The target is the ferredoxin-type protein NapF from Caenispirillum.

Target sequence: MSGSPSLGRRRLLGLRKPDTPPPLRPPWAREDDIADRCTRCGDCLTACPEGILKVGTGGFPEVDFRNGSGECTFCGDCATACSKGVFAAPDPDSAATPPFAALVSIGASCLAEAGVMCQSCGDACPERAIRFALVRGGAPRPSLDLDACTACGACVSVCPADAIAIHPLEGAPA

Starting nanobody binder, numbered sequentially along the chain: QVQLQESGGGLVQAGGSLRLSCAASGSITYNTPMGWYRQAPGKQREFVAISILLLTDYAGSVKGRFTISRDNAKNTVYLQMNSLEPEDTAVYYCNVEKSLTDYWGQGTQVTVSA

Co-folded model of the target and the binder:
């Protein structure tokens, strides 16, 4: 038990529960470059074809997956529209610059965890990263395949219990 | 579906260093959980290090001496082991989680002599 992969994963993921979660920035945006270079011009918001960006705290751009189409398609248009150097170059295959450095979690308010039949998040997931396991006497429970998950947000707006959160990893401990 | 090939183990004197490598079949991303575990003779397998996204974590007994890193373009995870002690003697196993399934390598022996 002490050496199982699920224990190591749970240990690492359990360290990511801040009291006030930081905002989620547009994909490939660099948090330091937001503070240092963003002029709050709104060009990234206008450029997003999915309509998921909003004016956030301080006038800076944030993602709200309850807006527009509710998901990021990783097109890079927000990054291309920015002339201020806030974004890394969009490269969905780059291991060094993930679009979102963020953890996705399915919380305790999940209806399936309370025994209610619900698979809305699995149905919405374009990567099929959410699978449902049968449990004795209850509704199938969701498991998130971290390998397949892109943090695109498609599952967030479809959750009837608002149980899905995306946690930016700003300043995560080593 | 996923095959793991470990290398880099061997015999080293206390205070020495080794670098373990684990090559995975198929593509991995920054999302793919990858880690190192070890098992000494007569003991349970124990956690050593894990890398998920841009995060890493370590067992307390190795923190500050071991460093996990990854090269996703090469589908490879590494464990740099410095300041080795005899208590680090074990078979070291690479782990990858894909499709909610844990895959394990065959293990590589690390032996640290006093």
């Amino acid at each position: 038990m002490s050496g199982s992969p699920s224990l190591g994963r749970r240990r690492l993921l359990g360290l990511r529960k801040p009291d006030t979660p930081p905002p989620l920035r547009p994909p490939w945006a660099r948090e330091d470059d937001i503070a240092d270079r963003c002029t709050r011009c709104g060009d990234c918001l206008t450029a997003c074809p999915e309509g998921i960006l909003k004016v956030g705290t301080g006038g800076f751009p944030e993602v709200d997956f309850r807006n527009g189409s509710g998901e990021c398609t990783f097109c890079g248009d927000c990054a291309t529209a920015c002339s201020k150097g806030v974004f890394a170059a969009p490269d969905p295959d780059s291991a060094a610059t993930p679009p979102f450095a963020a953890l996705v979690s399915i919380g305790a308010s999940c209806l399936a965890e309370a025994g209610v039949m619900c698979q809305s998040c699995g149905d919405a997931c374009p990567e099929r990263a959410i699978r449902f396991a049968l449990v004795r006497g209850g509704a199938p429970r969701p498991s998130l395949d971290l390998d397949a998950c892109t943090a695109c947000g498609a599952c967030v707006s479809v959750c009837p219990a608002d149980a899905i959160a995306i946690h930016p990893l700003e300043g995560a401990p080593a | 579906q996923v095959q793991l090939q470990e290398s880099g183990g061997g015999l080293v004197q206390a205070g020495g260093s080794l670098r373990l490598s684990c090559a995975a079949s198929g593509s991995i991303t920054y999302n793919t959980p990858m880690g190192w575990y070890r098992q000494a003779p007569g003991k349970q397998r124990e956690f050593v290090a894990i890398s998920i996204l841009l995060l890493t974590d370590y067992a307390g007994s190795v923190k500050g001496r071991f460093t996990i890193s990854r090269d996703n373009a090469k589908n490879t995870v590494y464990l740099q082991m410095n300041s080795l002690e005899p208590e680090d003697t074990a078979v070291y196993y690479c782990n990858v989680e894909k499709s909610l399934t844990d895959y394990w390598g065959q293990g590589t022996q690390v032996t640290v002599s006093a």

Every structure and binding effect here is a computer prediction, not a measurement.

Q: Binder Thr56, in CDR2, only grazes target Leu12. What does Thr56 to Ile do?

A: The modelled interaction is essentially unchanged. Ile also just brushes Leu12, so its extra hydrophobic surface probably goes unused.

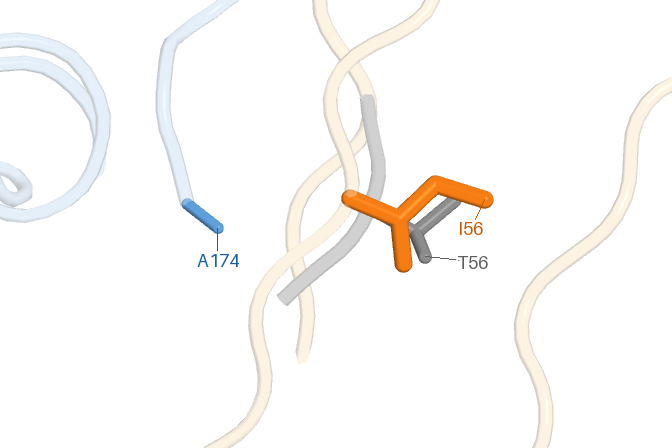
Thr56 to Ile with target Ala174, showing the old side chain in gray, the new in orange and the target in blue. Here and below, any dashes link polar atoms that lie close in one sampled model; the discussion ignores those that don't recur across predictions.

Q: In CDR1, binder Thr32 rests against target Asp147 and hydrogen-bonds to it. How does Thr32 to Asn fare?

A: It scores far below the starting design, with no reliable placement on the target. Asn can donate hydrogen bonds too, but its longer amide may not fit where the hydroxyl does.

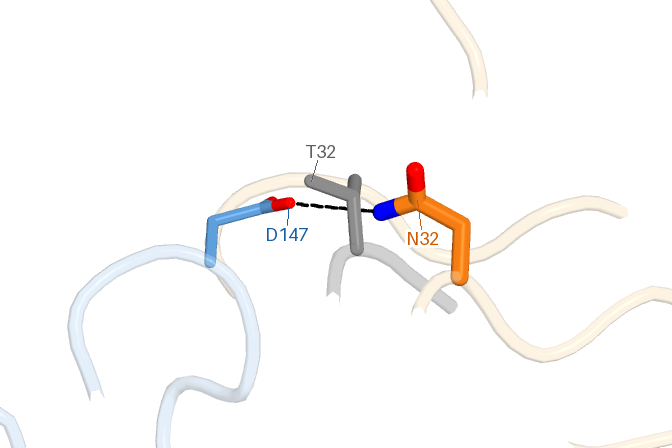
Thr32 to Asn with target Asp147.

Q: Binder Ile52, in CDR2, lies against target Arg9 and Leu12. What about Ile52 to Leu?

A: The calculation has no real preference. Leu keeps Leu12 and trades Arg9 for Leu103, suggesting that either hydrophobic shape serves.

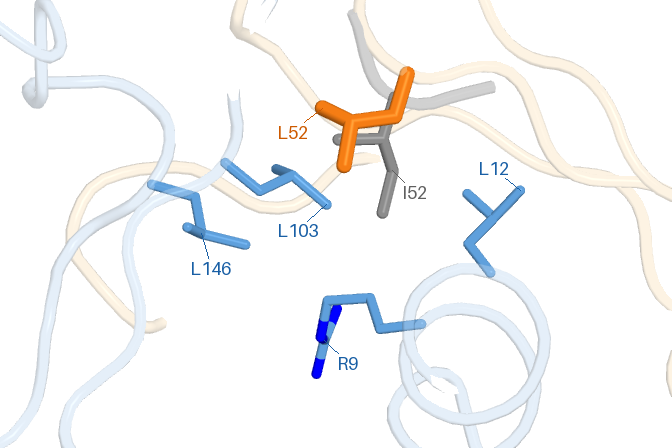
Ile52 to Leu with target Arg9, Leu12, Leu103 and Leu146.

Q: Binder Asn31 touches target Asp147 and hydrogen-bonds to the Cys149 backbone, Pro33 meets Leu146, and Leu53 meets Ala102, Leu103 and Leu169. What follows from combining Asn31 to Ile, Pro33 to Ala and Leu53 to Phe?

A: The mutant is strongly disfavored, and its binding position is uncertain. A lost polar side chain, a looser CDR1 or crowding by Phe could each contribute, but their effects cannot be separated.

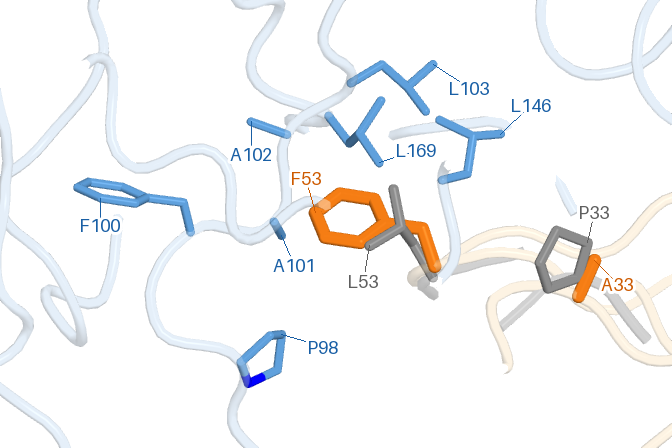
Leu53 to Phe and Pro33 to Ala, overlaid on the earlier pose, with target Ala102, Leu103, Leu146 and Leu169.

Q: Binder Leu100, in CDR3, sits against target Arg131, Ser143 and Asp145. What happens with Leu100 to Gly?

A: The modelled interaction gets much weaker, and no dependable complex emerges. Gly removes the side chain and adds flexibility, probably leaving this patch uncovered.

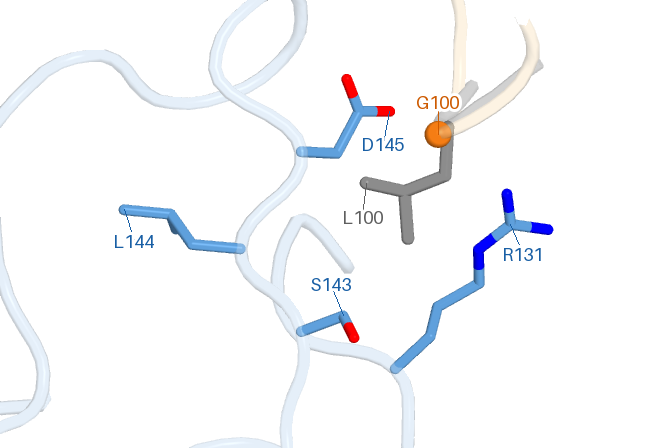
Leu100 to Gly, overlaid on the earlier pose, with target Arg131, Ser143 and Asp145.

Q: Binder Ile50, in CDR2, contacts target Gly8, Arg9 and Leu12. How does Ile50 to Val compare?

A: It scores about level. The shorter Val loses Arg9 but keeps Gly8 and Leu12, which seems to be enough.

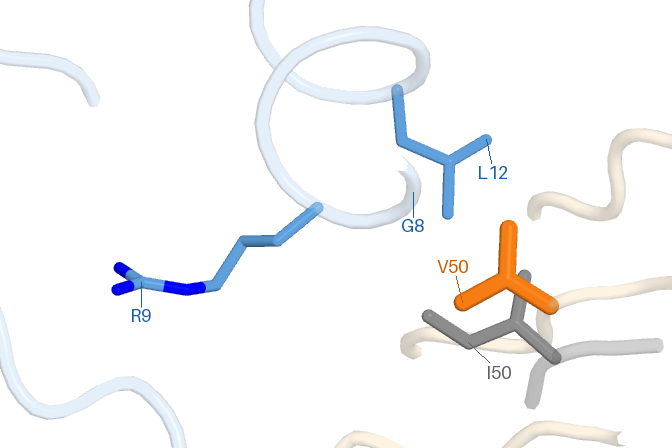
Ile50 to Val with target Gly8, Arg9 and Leu12.

Q: Binder Thr29, in CDR1, makes only glancing contact with target Asp147. What is the effect of Thr29 to Asp?

A: The calculation heavily disfavors it and cannot place the binder with confidence. Repulsion between the neighboring carboxylates is a likely cause.

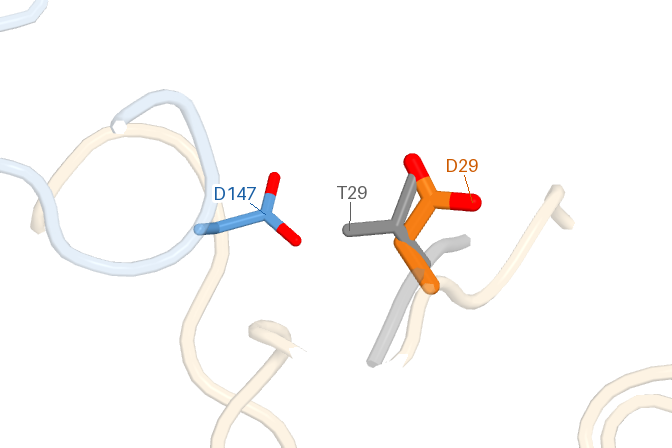
Thr29 to Asp with target Asp147.

Q: Returning to binder Leu100, against target Arg131, Ser143 and Asp145, what does Leu100 to Glu do?

A: This mutant scores far below the starting design and has no trustworthy docked position. Glu could in principle pair with Arg131, but it probably sacrifices nonpolar packing and brings negative charge near Asp145.

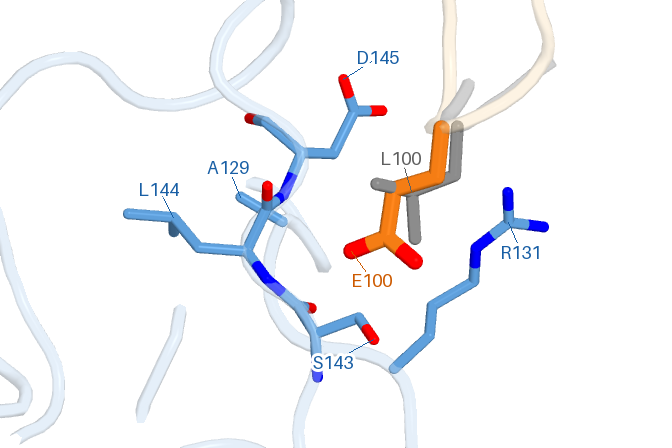
Leu100 to Glu, overlaid on the earlier pose, with target Arg131, Ser143 and Asp145.

Q: In CDR2, binder Leu53 nestles against target Ala102, Leu103 and Leu169. What comes of Leu53 to Asn?

A: The modelled interaction gets stronger, making this the best design so far. Asn still touches Leu169 and hydrogen-bonds to the target backbone at Phe100 and Ala102, apparently satisfying polar groups that Leu cannot. Elsewhere, binder Thr29 and Asn72 gain hydrogen bonds to the backbone of target Asp147 and Ala95, respectively.

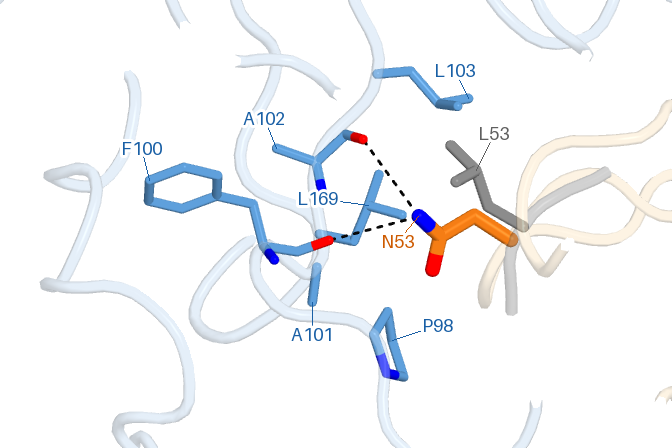
Leu53 to Asn with target Phe100, Ala102, Leu103 and Leu169.

Q: With Asn53 in place, CDR3 residue Asp102 of the binder touches target Pro5. How does Asp102 to Glu fare?

A: It roughly ties with the best design so far. Glu contacts Ser6 instead, while binder Tyr37 leaves target Gly3, Ser4 and Pro5 to hydrogen-bond with the Gly8 backbone. The target's N-terminal stretch seems to allow alternative arrangements.

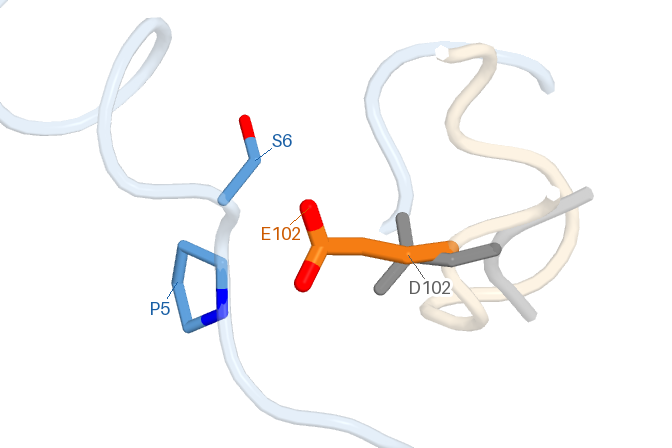
Asp102 to Glu with target Pro5 and Ser6.

Q: Binder Thr29 hydrogen-bonds to the target backbone at Asp147, Asn53 does so at Phe100 and Ala102, and Thr56 skims Leu12. What do Thr29 to Ser, Asn53 to Leu and Thr56 to Ile do together?

A: The mutant scores below the best design so far. Ser29 keeps its hydrogen bond and Ile56 remains peripheral, while Leu53 touches Leu103 and Leu169 without bonding to the backbone. Given the earlier single substitutions, losing Asn53 is the likeliest cause, though Ser29 is untested alone.

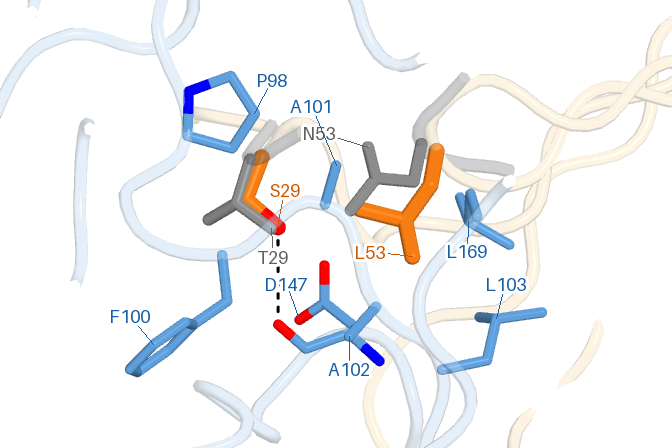
Asn53 to Leu and Thr29 to Ser with target Phe100, Ala102 and Asp147.

Q: Binder Leu55, in CDR2, contacts target Leu12, Arg16, Leu103 and Leu169. What results from Leu55 to Glu?

A: The calculation is largely indifferent. Glu keeps Leu169 and forms a salt bridge with Arg11, which may offset the lost packing.

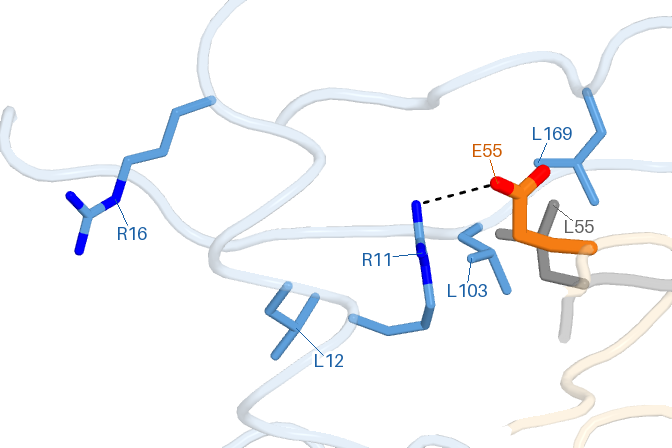
Leu55 to Glu with target Arg11, Leu12 and Leu169.

Q: In CDR1, binder Tyr30 lies on target Pro98 and Pro99. How does Tyr30 to Arg compare?

A: The modelled interaction gets weaker. Arg retains only Pro98, while binder Asn31 loses its bond to the Cys149 backbone and Pro33 leaves Leu146. A flat ring probably suits this proline-bearing loop better than a flexible, charged chain.

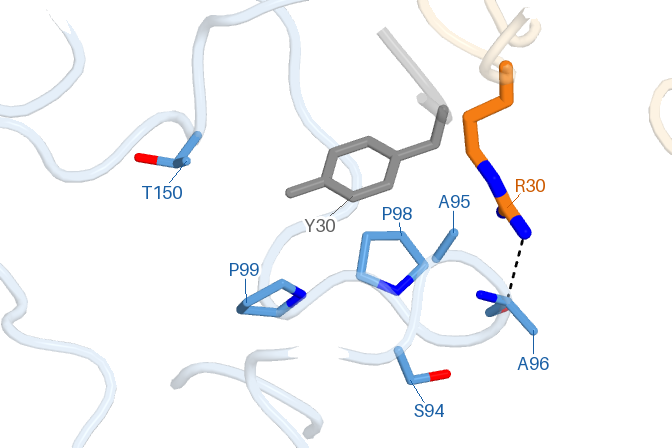
Tyr30 to Arg with target Pro98 and Pro99.

Q: Binder Ser99, in CDR3, hydrogen-bonds through its backbone to target Asp145. What does Ser99 to Lys do?

A: Predicted binding hardly moves. The bond persists and Lys adds no salt bridge, so the side chain appears to matter little.

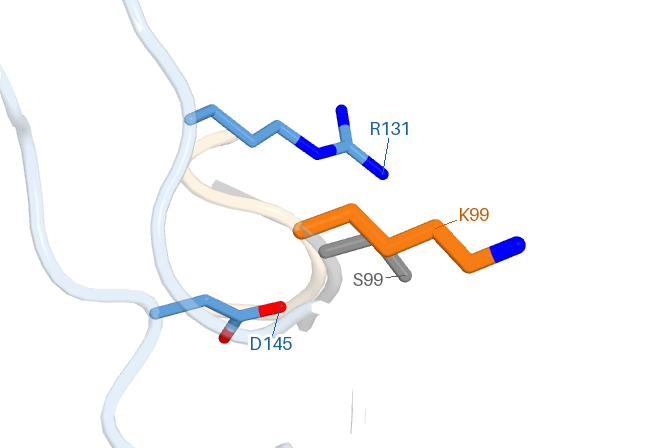
Ser99 to Lys with target Arg131 and Asp145.

Q: Binder Tyr30 touches target Pro98 and Pro99, Leu54 touches Ala101 and Leu169, and Thr101 has no lasting contact. How do Tyr30 to Trp, Leu54 to Thr and Thr101 to Arg fare together?

A: The calculation favors this mutant, which becomes the best design so far. Trp30 spreads across target Ala95, Ala96, Thr97 and Pro98 and hydrogen-bonds to the Ala95 backbone. Thr54 only brushes the target, and Arg101 makes no persistent contact. The broader ring is a plausible explanation, but no substitution here is tested alone.

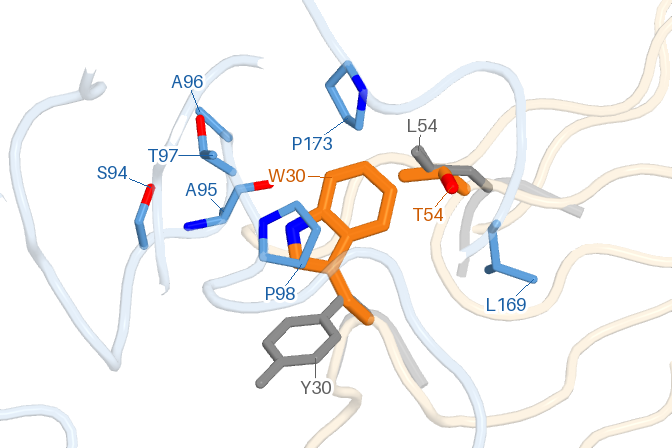
Tyr30 to Trp and Leu54 to Thr with target Ala95, Ala96, Thr97, Pro98 and Leu169.

Q: In this new background, binder Leu100 still covers target Arg131, Ser143 and Asp145. What about Leu100 to Thr?

A: It scores below the best design so far. Thr reaches only Asp145. Together with Gly and Glu, this suggests that the site needs both length and nonpolar character.

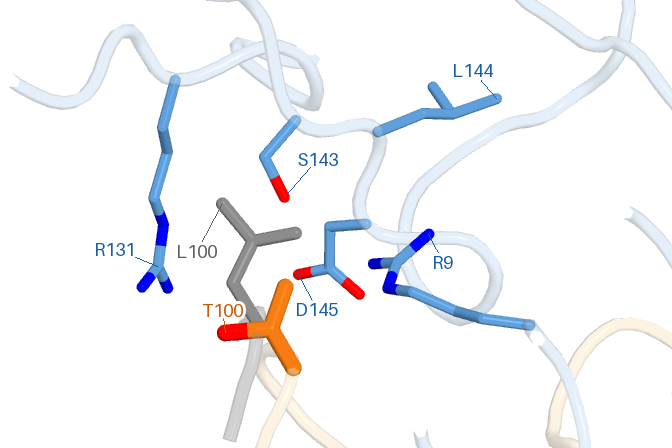
Leu100 to Thr with target Arg131, Ser143 and Asp145.

Q: Binder Pro33, in CDR1, rests on target Leu146. What happens with Pro33 to Leu?

A: The modelled interaction gets stronger, and the substitution is kept. Leu reaches target Gly8 and Arg9, while binder Ile52 picks up Leu146, Leu55 meets Leu15, and Trp30 hydrogen-bonds to the Ser94 backbone. The longer side chain probably fills space beside the target's N-terminal helix.

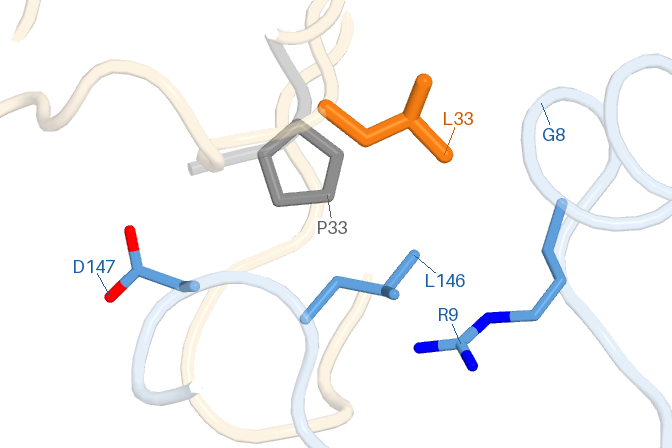
Pro33 to Leu with target Gly8, Arg9 and Leu146.

That mutant is the best overall, with a confidently predicted interface that scores far above the start. It carries Tyr30 to Trp, Pro33 to Leu, Leu53 to Asn, Leu54 to Thr and Thr101 to Arg.

Final sequence: QVQLQESGGGLVQAGGSLRLSCAASGSITWNTLMGWYRQAPGKQREFVAISINTLTDYAGSVKGRFTISRDNAKNTVYLQMNSLEPEDTAVYYCNVEKSLRDYWGQGTQVTVSA

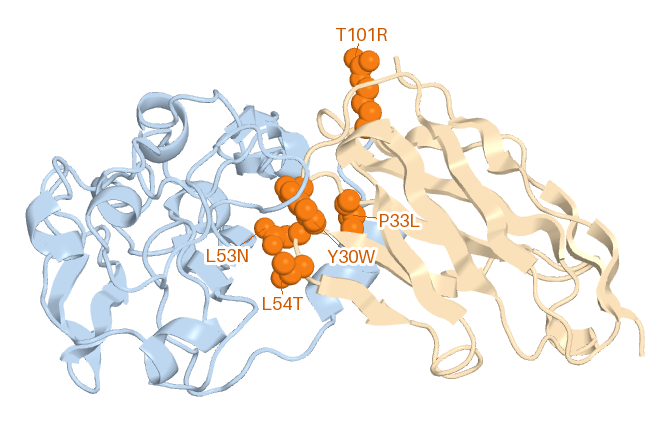
The final complex, with the target pale blue, the binder pale orange and side chains that differ from the start as orange spheres.

For this target, the predictions favor Asn at binder position 53, bonding to the backbone of target Phe100 and Ala102, and Leu at 100, covering Arg131, Ser143 and Asp145. They favor Leu at 33 against Gly8 and Arg9, and an aromatic ring at 30 over the loop around Pro98.

Near target Asp147, the favored design has small hydroxyl side chains at binder positions 29 and 32 and a salt bridge from Lys98. Binder Asp57 and Glu97 pair with target Arg11 and Arg9, though these salt bridges go untested. Hydrophobic residues at 50 and 52 cover target Leu12 with some freedom of shape, and positions 55, 56, 99 and 102 tolerate the changes tried.

The predictions argue against Asp at binder position 29, Arg at 30, Asn at 32, a return to Leu at 53, and small or acidic replacements for Leu100.